# Mutating a minibinder against a Catenuloplanes methyltransferase

The target was a class I SAM-dependent methyltransferase from Catenuloplanes, possibly a single domain of it.

Target sequence: MTKSKLSPEMEGSAARRYARIRGTESQLAMWRADAERLAAQGGGILEIAPGPGYLTVELAKRGAQVSALDISHTFAAMVRERAEAESLTVDARQGDAAAMPFADESFDLIICQAAFKNFLRPVEALDEMHRVLRPGGVALIEDLDPRATRAKIAAEVAGMRLDKGNALFTRIVLGWLRRRAHTPEQLTAKAGKSRFTNIHIERYGTIGLRLTLKKETA

Starting binder: MKFSRAEKKMIEEFVKEAEEVIEDDDDDDDDEIGKLSKEELIKFLEYFLRNNIFKFLEIIQKF

All structures, and every verdict on whether binding rose, fell or held, were computed rather than measured.

## E17D + F63E

With E17D + F63E, binding was expected to fall far below that of the starting design, the first incumbent. The variant could not be placed reliably on the target. In binder helix 1, Glu17 had formed salt bridges with target Arg178 and Arg179, which a shorter aspartate might struggle to reach. The binder's terminal Phe63 had nestled among target Leu144, Glu156, Met160, Leu174 and Ile207, mostly nonpolar surroundings ill suited to a carboxylate. Either mutation could have been responsible.

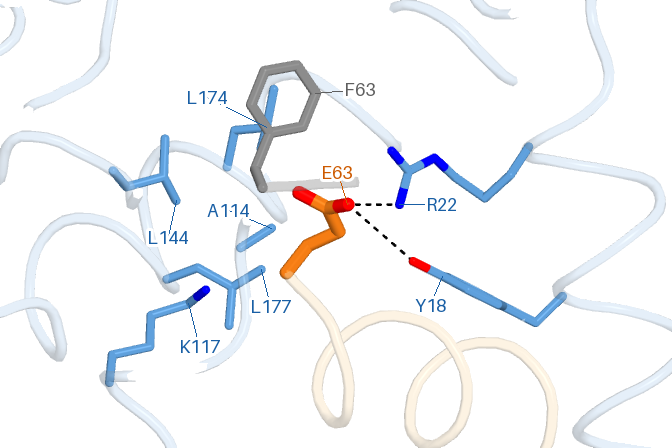
F63E near target Lys117, Leu144 and Leu174, with the old side chain gray, the new one orange and target residues blue. Dashes in these pictures mark polar contacts in a single prediction; the text counts only contacts that most of the models share.

## E13Q + I60A

E13Q + I60A was rated a probably worse binder than the incumbent, and its pose was uncertain. Binder Glu13, in helix 1, had hydrogen-bonded to target Trp176, while Ile60, in helix 4, had rested against target Leu177. Glutamine can still hydrogen-bond but lacks the charge, and alanine may have left a gap.

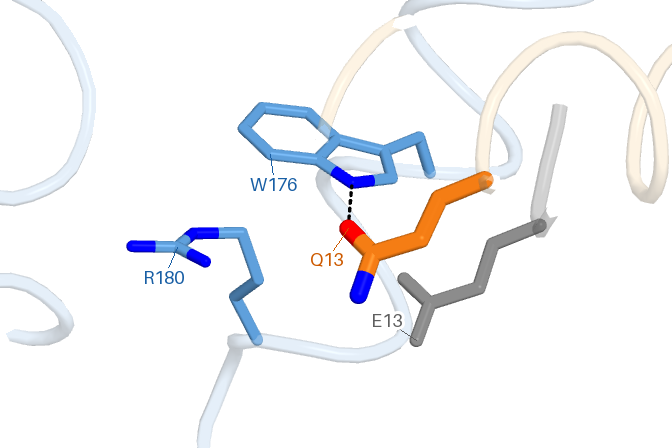
E13Q beside target Trp176 and Arg180.

## F44L

The complex bearing F44L was likely looser than the incumbent's, with no dependable pose. Phe44, in binder helix 3, had leaned on target Leu168. Since this mutation came alone and kept the position hydrophobic, the ring's size or shape probably mattered.

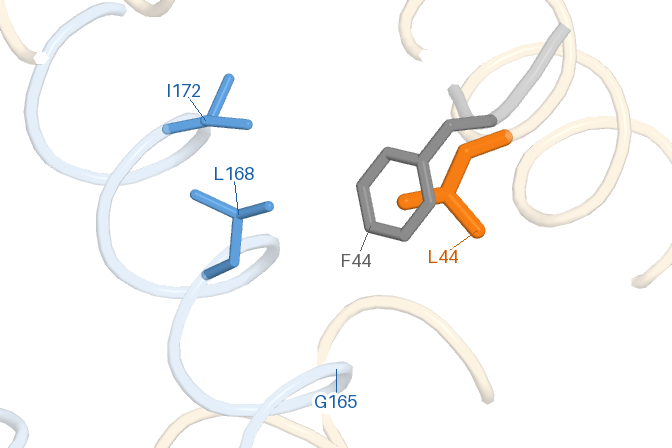
F44L laid onto the earlier pose, near target Gly165, Leu168 and Ile172.

## F14E + F48S

Predicted binding dropped sharply from the incumbent's with F14E + F48S, and no convincing arrangement emerged. Binder Phe14, in helix 1, had covered target Ile172, Val173 and Trp176. Phe48, in helix 3, had lain over target Gly165, Asn166 and Phe169. A charge on the first patch and a tiny side chain on the second plausibly stripped cover from the same target helix.

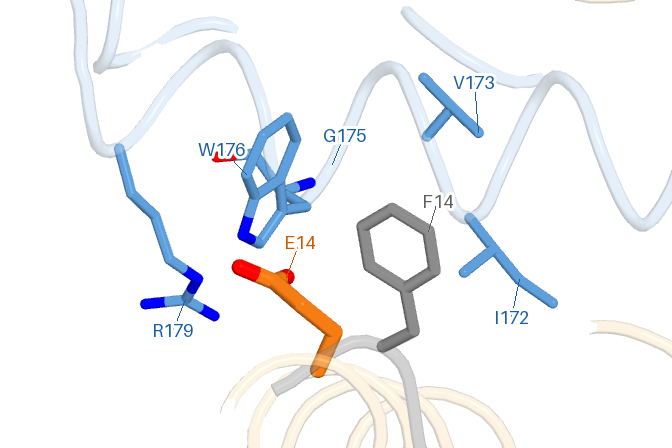
F14E laid onto the earlier pose, facing target Ile172, Val173 and Trp176.

## E19Q + I22V + L57E

E19Q + I22V + L57E probably made a worse binder than the incumbent, and the model could not settle its position. Binder Glu19 and Ile22, in helix 1, had no lasting target contacts, whereas Leu57, in helix 4, had touched target Met10 and Tyr18. Charge beside those greasy side chains was one possible cause, though the other mutations could have disturbed the binder's fold.

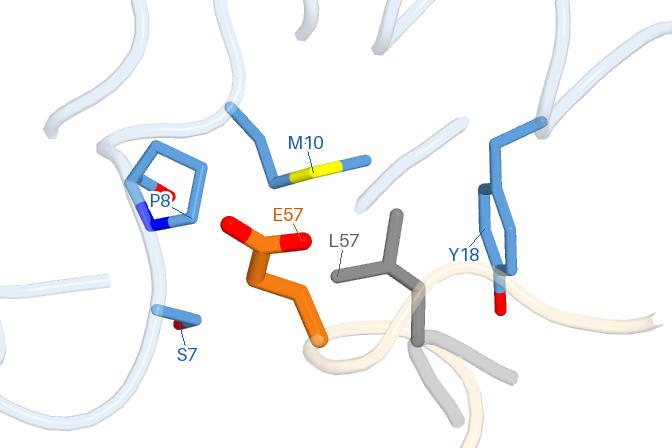
L57E laid onto the earlier pose, near target Met10 and Tyr18.

## N52Y + L57W

The complex carrying N52Y + L57W was modelled as looser than the incumbent's, again without a trustworthy pose. Asn52, in a binder loop, had only grazed target Asn166. Large rings there and in place of Leu57 may have crowded the interface.

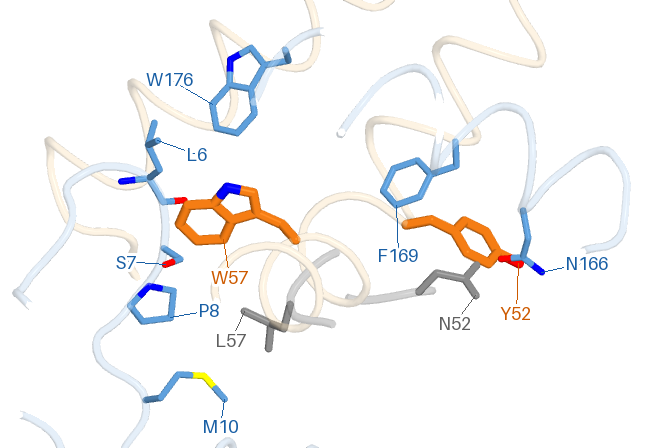
L57W and N52Y laid onto the earlier pose, near target Met10, Asn166 and Phe169.

## F54D + F56Y

Under F54D + F56Y, binding was expected to decrease relative to the incumbent, and the placement was doubtful. In binder helix 4, Phe54 had met target Arg17 and Ile21, and Phe56 had sat against target Phe169, Val173 and Trp176. Burying a hydroxyl in that nonpolar patch could be costly, as could aspartate's poor fit in helices.

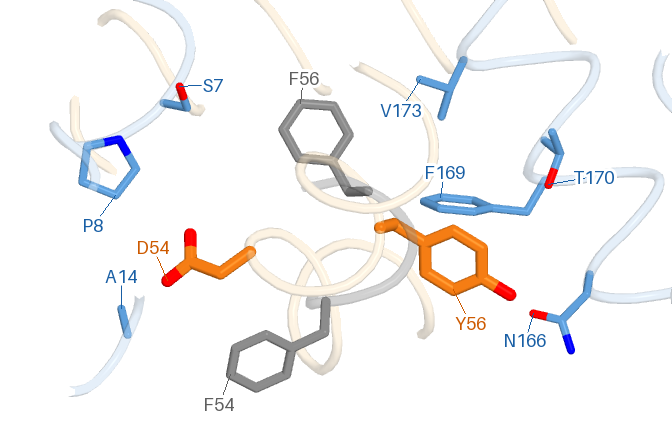
F56Y and F54D laid onto the earlier pose, near target Ala14, Phe169 and Val173.

## F63Y

F63Y was judged a probably better binder and became the incumbent. Binder Tyr63 kept the backbone hydrogen bond to target Lys117 and all the packing of the old ring, while adding a hydrogen bond to target Glu156. The likely lesson was that a hydroxyl pays when a polar partner waits at the edge of a hydrophobic pocket.

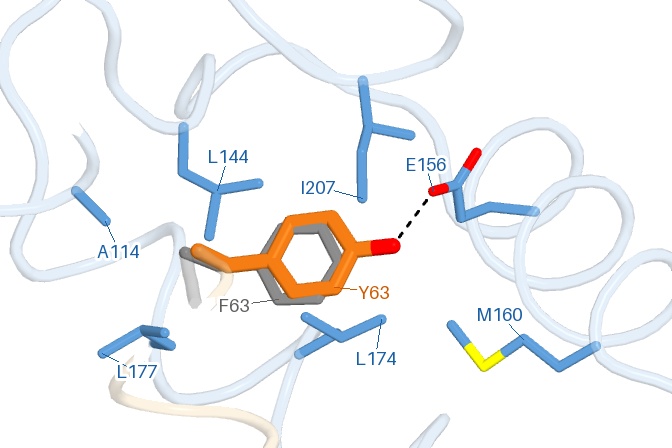
F63Y among target Leu144, Glu156, Met160, Leu174 and Ile207.

## K55R + L57V

The complex with K55R + L57V was likely no different in strength from the incumbent's, so neither mutation was kept. In binder helix 4, Arg55 preserved lysine's contacts with target Leu162 and Phe169 and added a hydrogen bond to Thr170. Binder Leu57 had only brushed target Glu9, Met10 and Tyr18 in the incumbent, and Val57 settled against Tyr18. A modest aliphatic side chain seemed sufficient there.

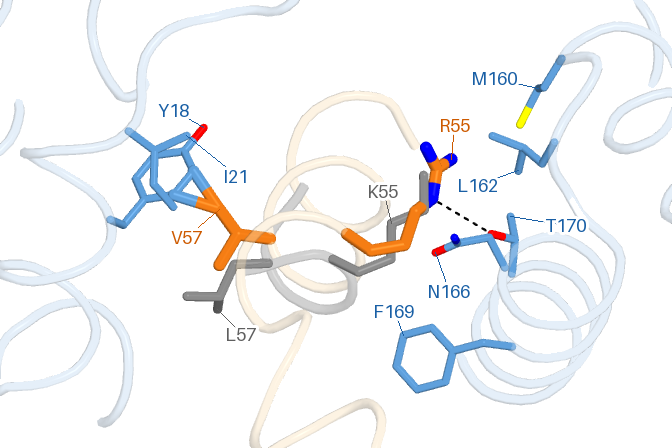
K55R and L57V with target Tyr18, Leu162, Phe169 and Thr170.

## A18V + L49E + Y63F

With A18V + L49E + Y63F, expected binding fell well below the incumbent's, and no reliable pose was found. Reverting binder Tyr63 removed the hydroxyl available to target Glu156, but phenylalanine had been compatible with the starting pose. Suspicion therefore also fell on binder Val18 in helix 1, bulkier than the alanine that had met target Ile172, and Glu49 in helix 3, a charge where leucine had contacted target Phe169.

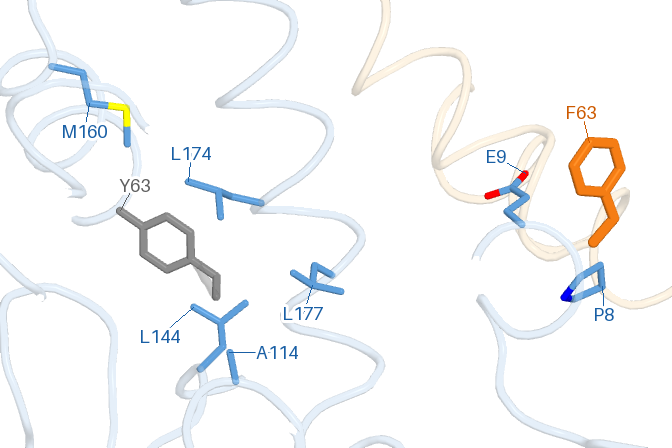
Y63F laid onto the earlier pose, near target Leu144, Met160 and Leu174.

## I33Y + I59M

I33Y + I59M came out as a probably worse binder than the incumbent. In binder helix 2, Tyr33 still reached target Leu168. In helix 4, however, Ile59 had touched target Phe169, Thr170, Val173 and Leu174, and Met59 retained only Phe169. The pose shifted, and binder Glu13 lost its hold on target Trp176, though new contacts formed nearby. Branched isoleucine may have filled its site better than flexible methionine.

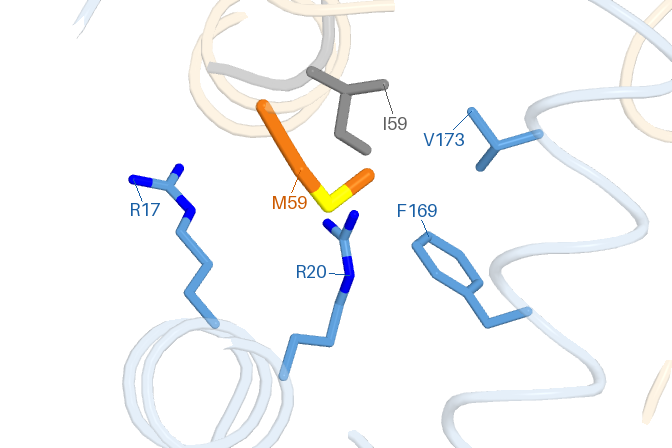
I59M near target Phe169 and Val173, with the old binder laid onto the new pose.

## F48H + F54E

The complex bearing F48H + F54E was likely tighter, and this variant became the incumbent. Binder His48 stayed against target Phe169 but gave up Gly165 and Asn166, while binder Asn52 gained a hydrogen bond to Asn166. Binder Glu54 touched target Ile21, as phenylalanine had. Elsewhere, binder Lys55 lost target Leu162, and Ile59 lost Phe169. Histidine, unlike the earlier serine, preserved a ring and perhaps suited the polar neighbor, but the contacts neither fully explained the gain nor showed which mutation earned it.

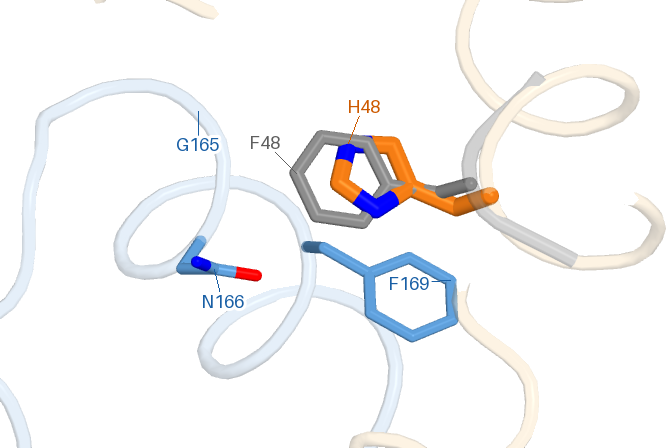
F48H beside target Gly165, Asn166 and Phe169.

## E32Q

With E32Q, binding was expected to stay level with the incumbent, which remained in place. Neither side chain at this position in binder helix 2 engaged the target consistently. A new contact between binder Gln61 and target Trp31 brought no evident benefit.

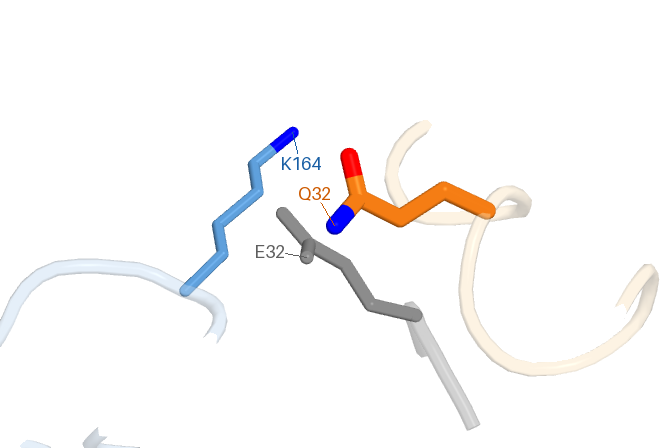
E32Q near target Lys164, with the old binder laid onto the new pose.

## E17H + K62T + Y63L

E17H + K62T + Y63L was rated a probably much worse binder than the incumbent, with an unresolved pose. Binder His17 lacked the negative charge that had paired with target Arg178 and Arg179. Thr62 shortened a helix 4 side chain that had reached target Gln27 and Met30, and Leu63 offered the pocket neither ring nor hydroxyl. Any of these could have contributed.

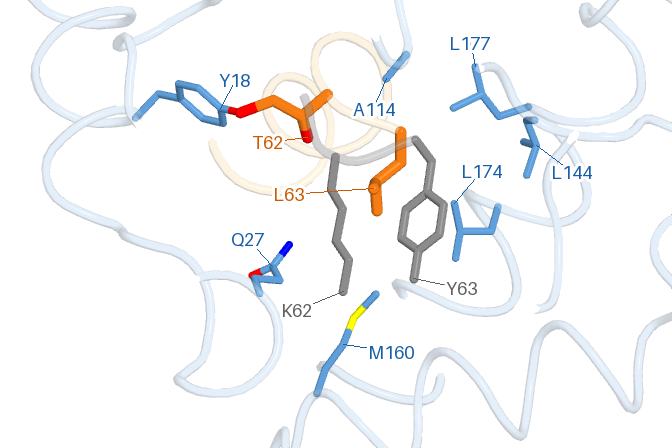
Y63L and K62T near target Gln27, Leu144, Met160 and Leu174.

## F44L + E58R + I59Y

The complex with F44L + E58R + I59Y was likely far looser than the incumbent's and could not be modelled with confidence. F44L had already lowered predicted binding alone, and binder Phe44 now contacted target Gly165, Leu168 and Phe169. In binder helix 4, Arg58 replaced a glutamate hydrogen-bonded to target Gln27, and Tyr59 may have been too bulky for the site by target Thr170, Val173 and Leu174.

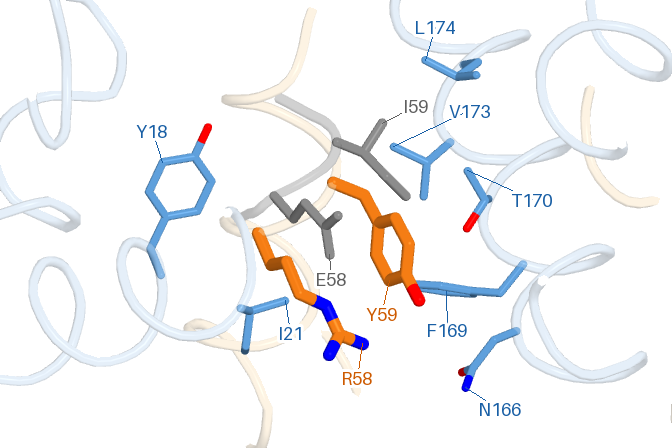
I59Y and E58R near target Tyr18, Thr170, Val173 and Leu174.

## F14L + D31E + Q61E

Predicted binding increased with F14L + D31E + Q61E, making it the incumbent. Binder Leu14 kept the contacts with target Ile172, Val173 and Trp176, suggesting that this patch needed a hydrophobe but not a ring. In helix 2, Asp31 had skimmed target Arg171, and Glu31 had no steady partner. In helix 4, Glu61 stayed against target Tyr18 and Pro52 but lost glutamine's hydrogen bond to the Pro50 backbone. Binder Glu17 gained a salt bridge with target Arg150 and contact with Trp176. The smaller leucine may have let helix 1 settle, though no mutation was tested alone.

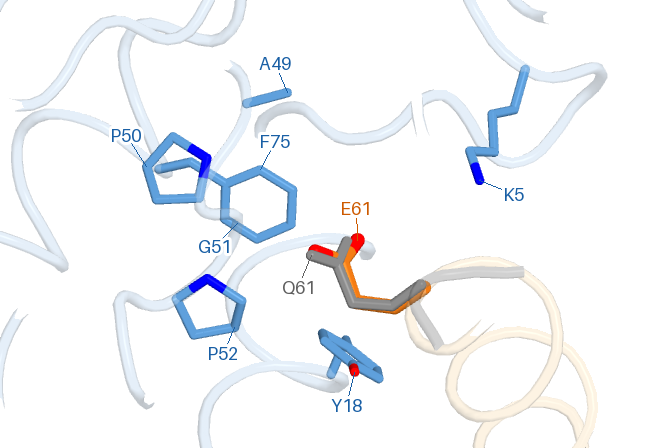
Q61E beside target Tyr18, Pro50 and Pro52.

## The best design

The best design carried F14L + D31E + F48H + F54E + Q61E + F63Y. It was predicted to bind far better than the start, with a confidently modelled interface.

Final binder: MKFSRAEKKMIEELVKEAEEVIEDDDDDDDEEIGKLSKEELIKFLEYHLRNNIEKFLEIIEKY

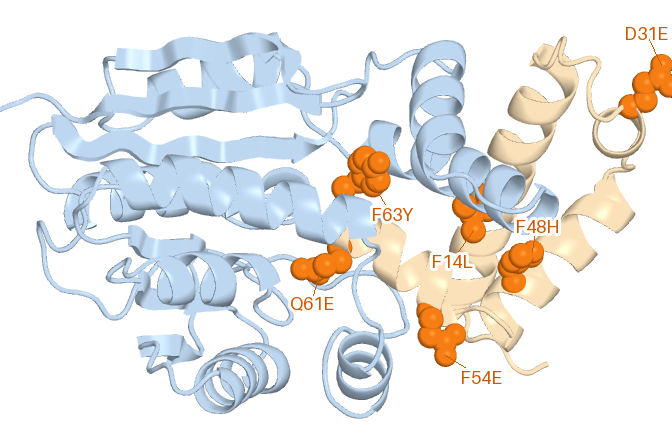
The final complex, with the target pale blue, the binder pale orange and side chains that differ from the start as orange spheres.

## What the predictions favored

The predictions favored nonpolar cover for the target helix bearing Leu168, Phe169, Ile172, Val173, Trp176 and Leu177. The binder supplied it through Met10, Leu14, Ala18, Ile33, Phe44, Leu45, Phe56, Ile59 and Ile60, with histidine's ring accommodated at 48. Alongside, binder Glu13, Glu17, Glu20, Asp24 and Asp25 provided acidic partners for target Arg150, Arg171 and Arg178 to Arg180.

The clearest preferences, each isolated by a single mutation, were phenylalanine over leucine at binder position 44 and tyrosine over phenylalanine at 63, where the ring filled a pocket and gained a bond to target Glu156.

More tentatively, since these mutations came in groups, the predictions argued against charge at binder positions 14, 49, 57 and 63, extra bulk at 18, 57 and 59, very small side chains at 48 and 60, and replacing Glu13 or Glu17.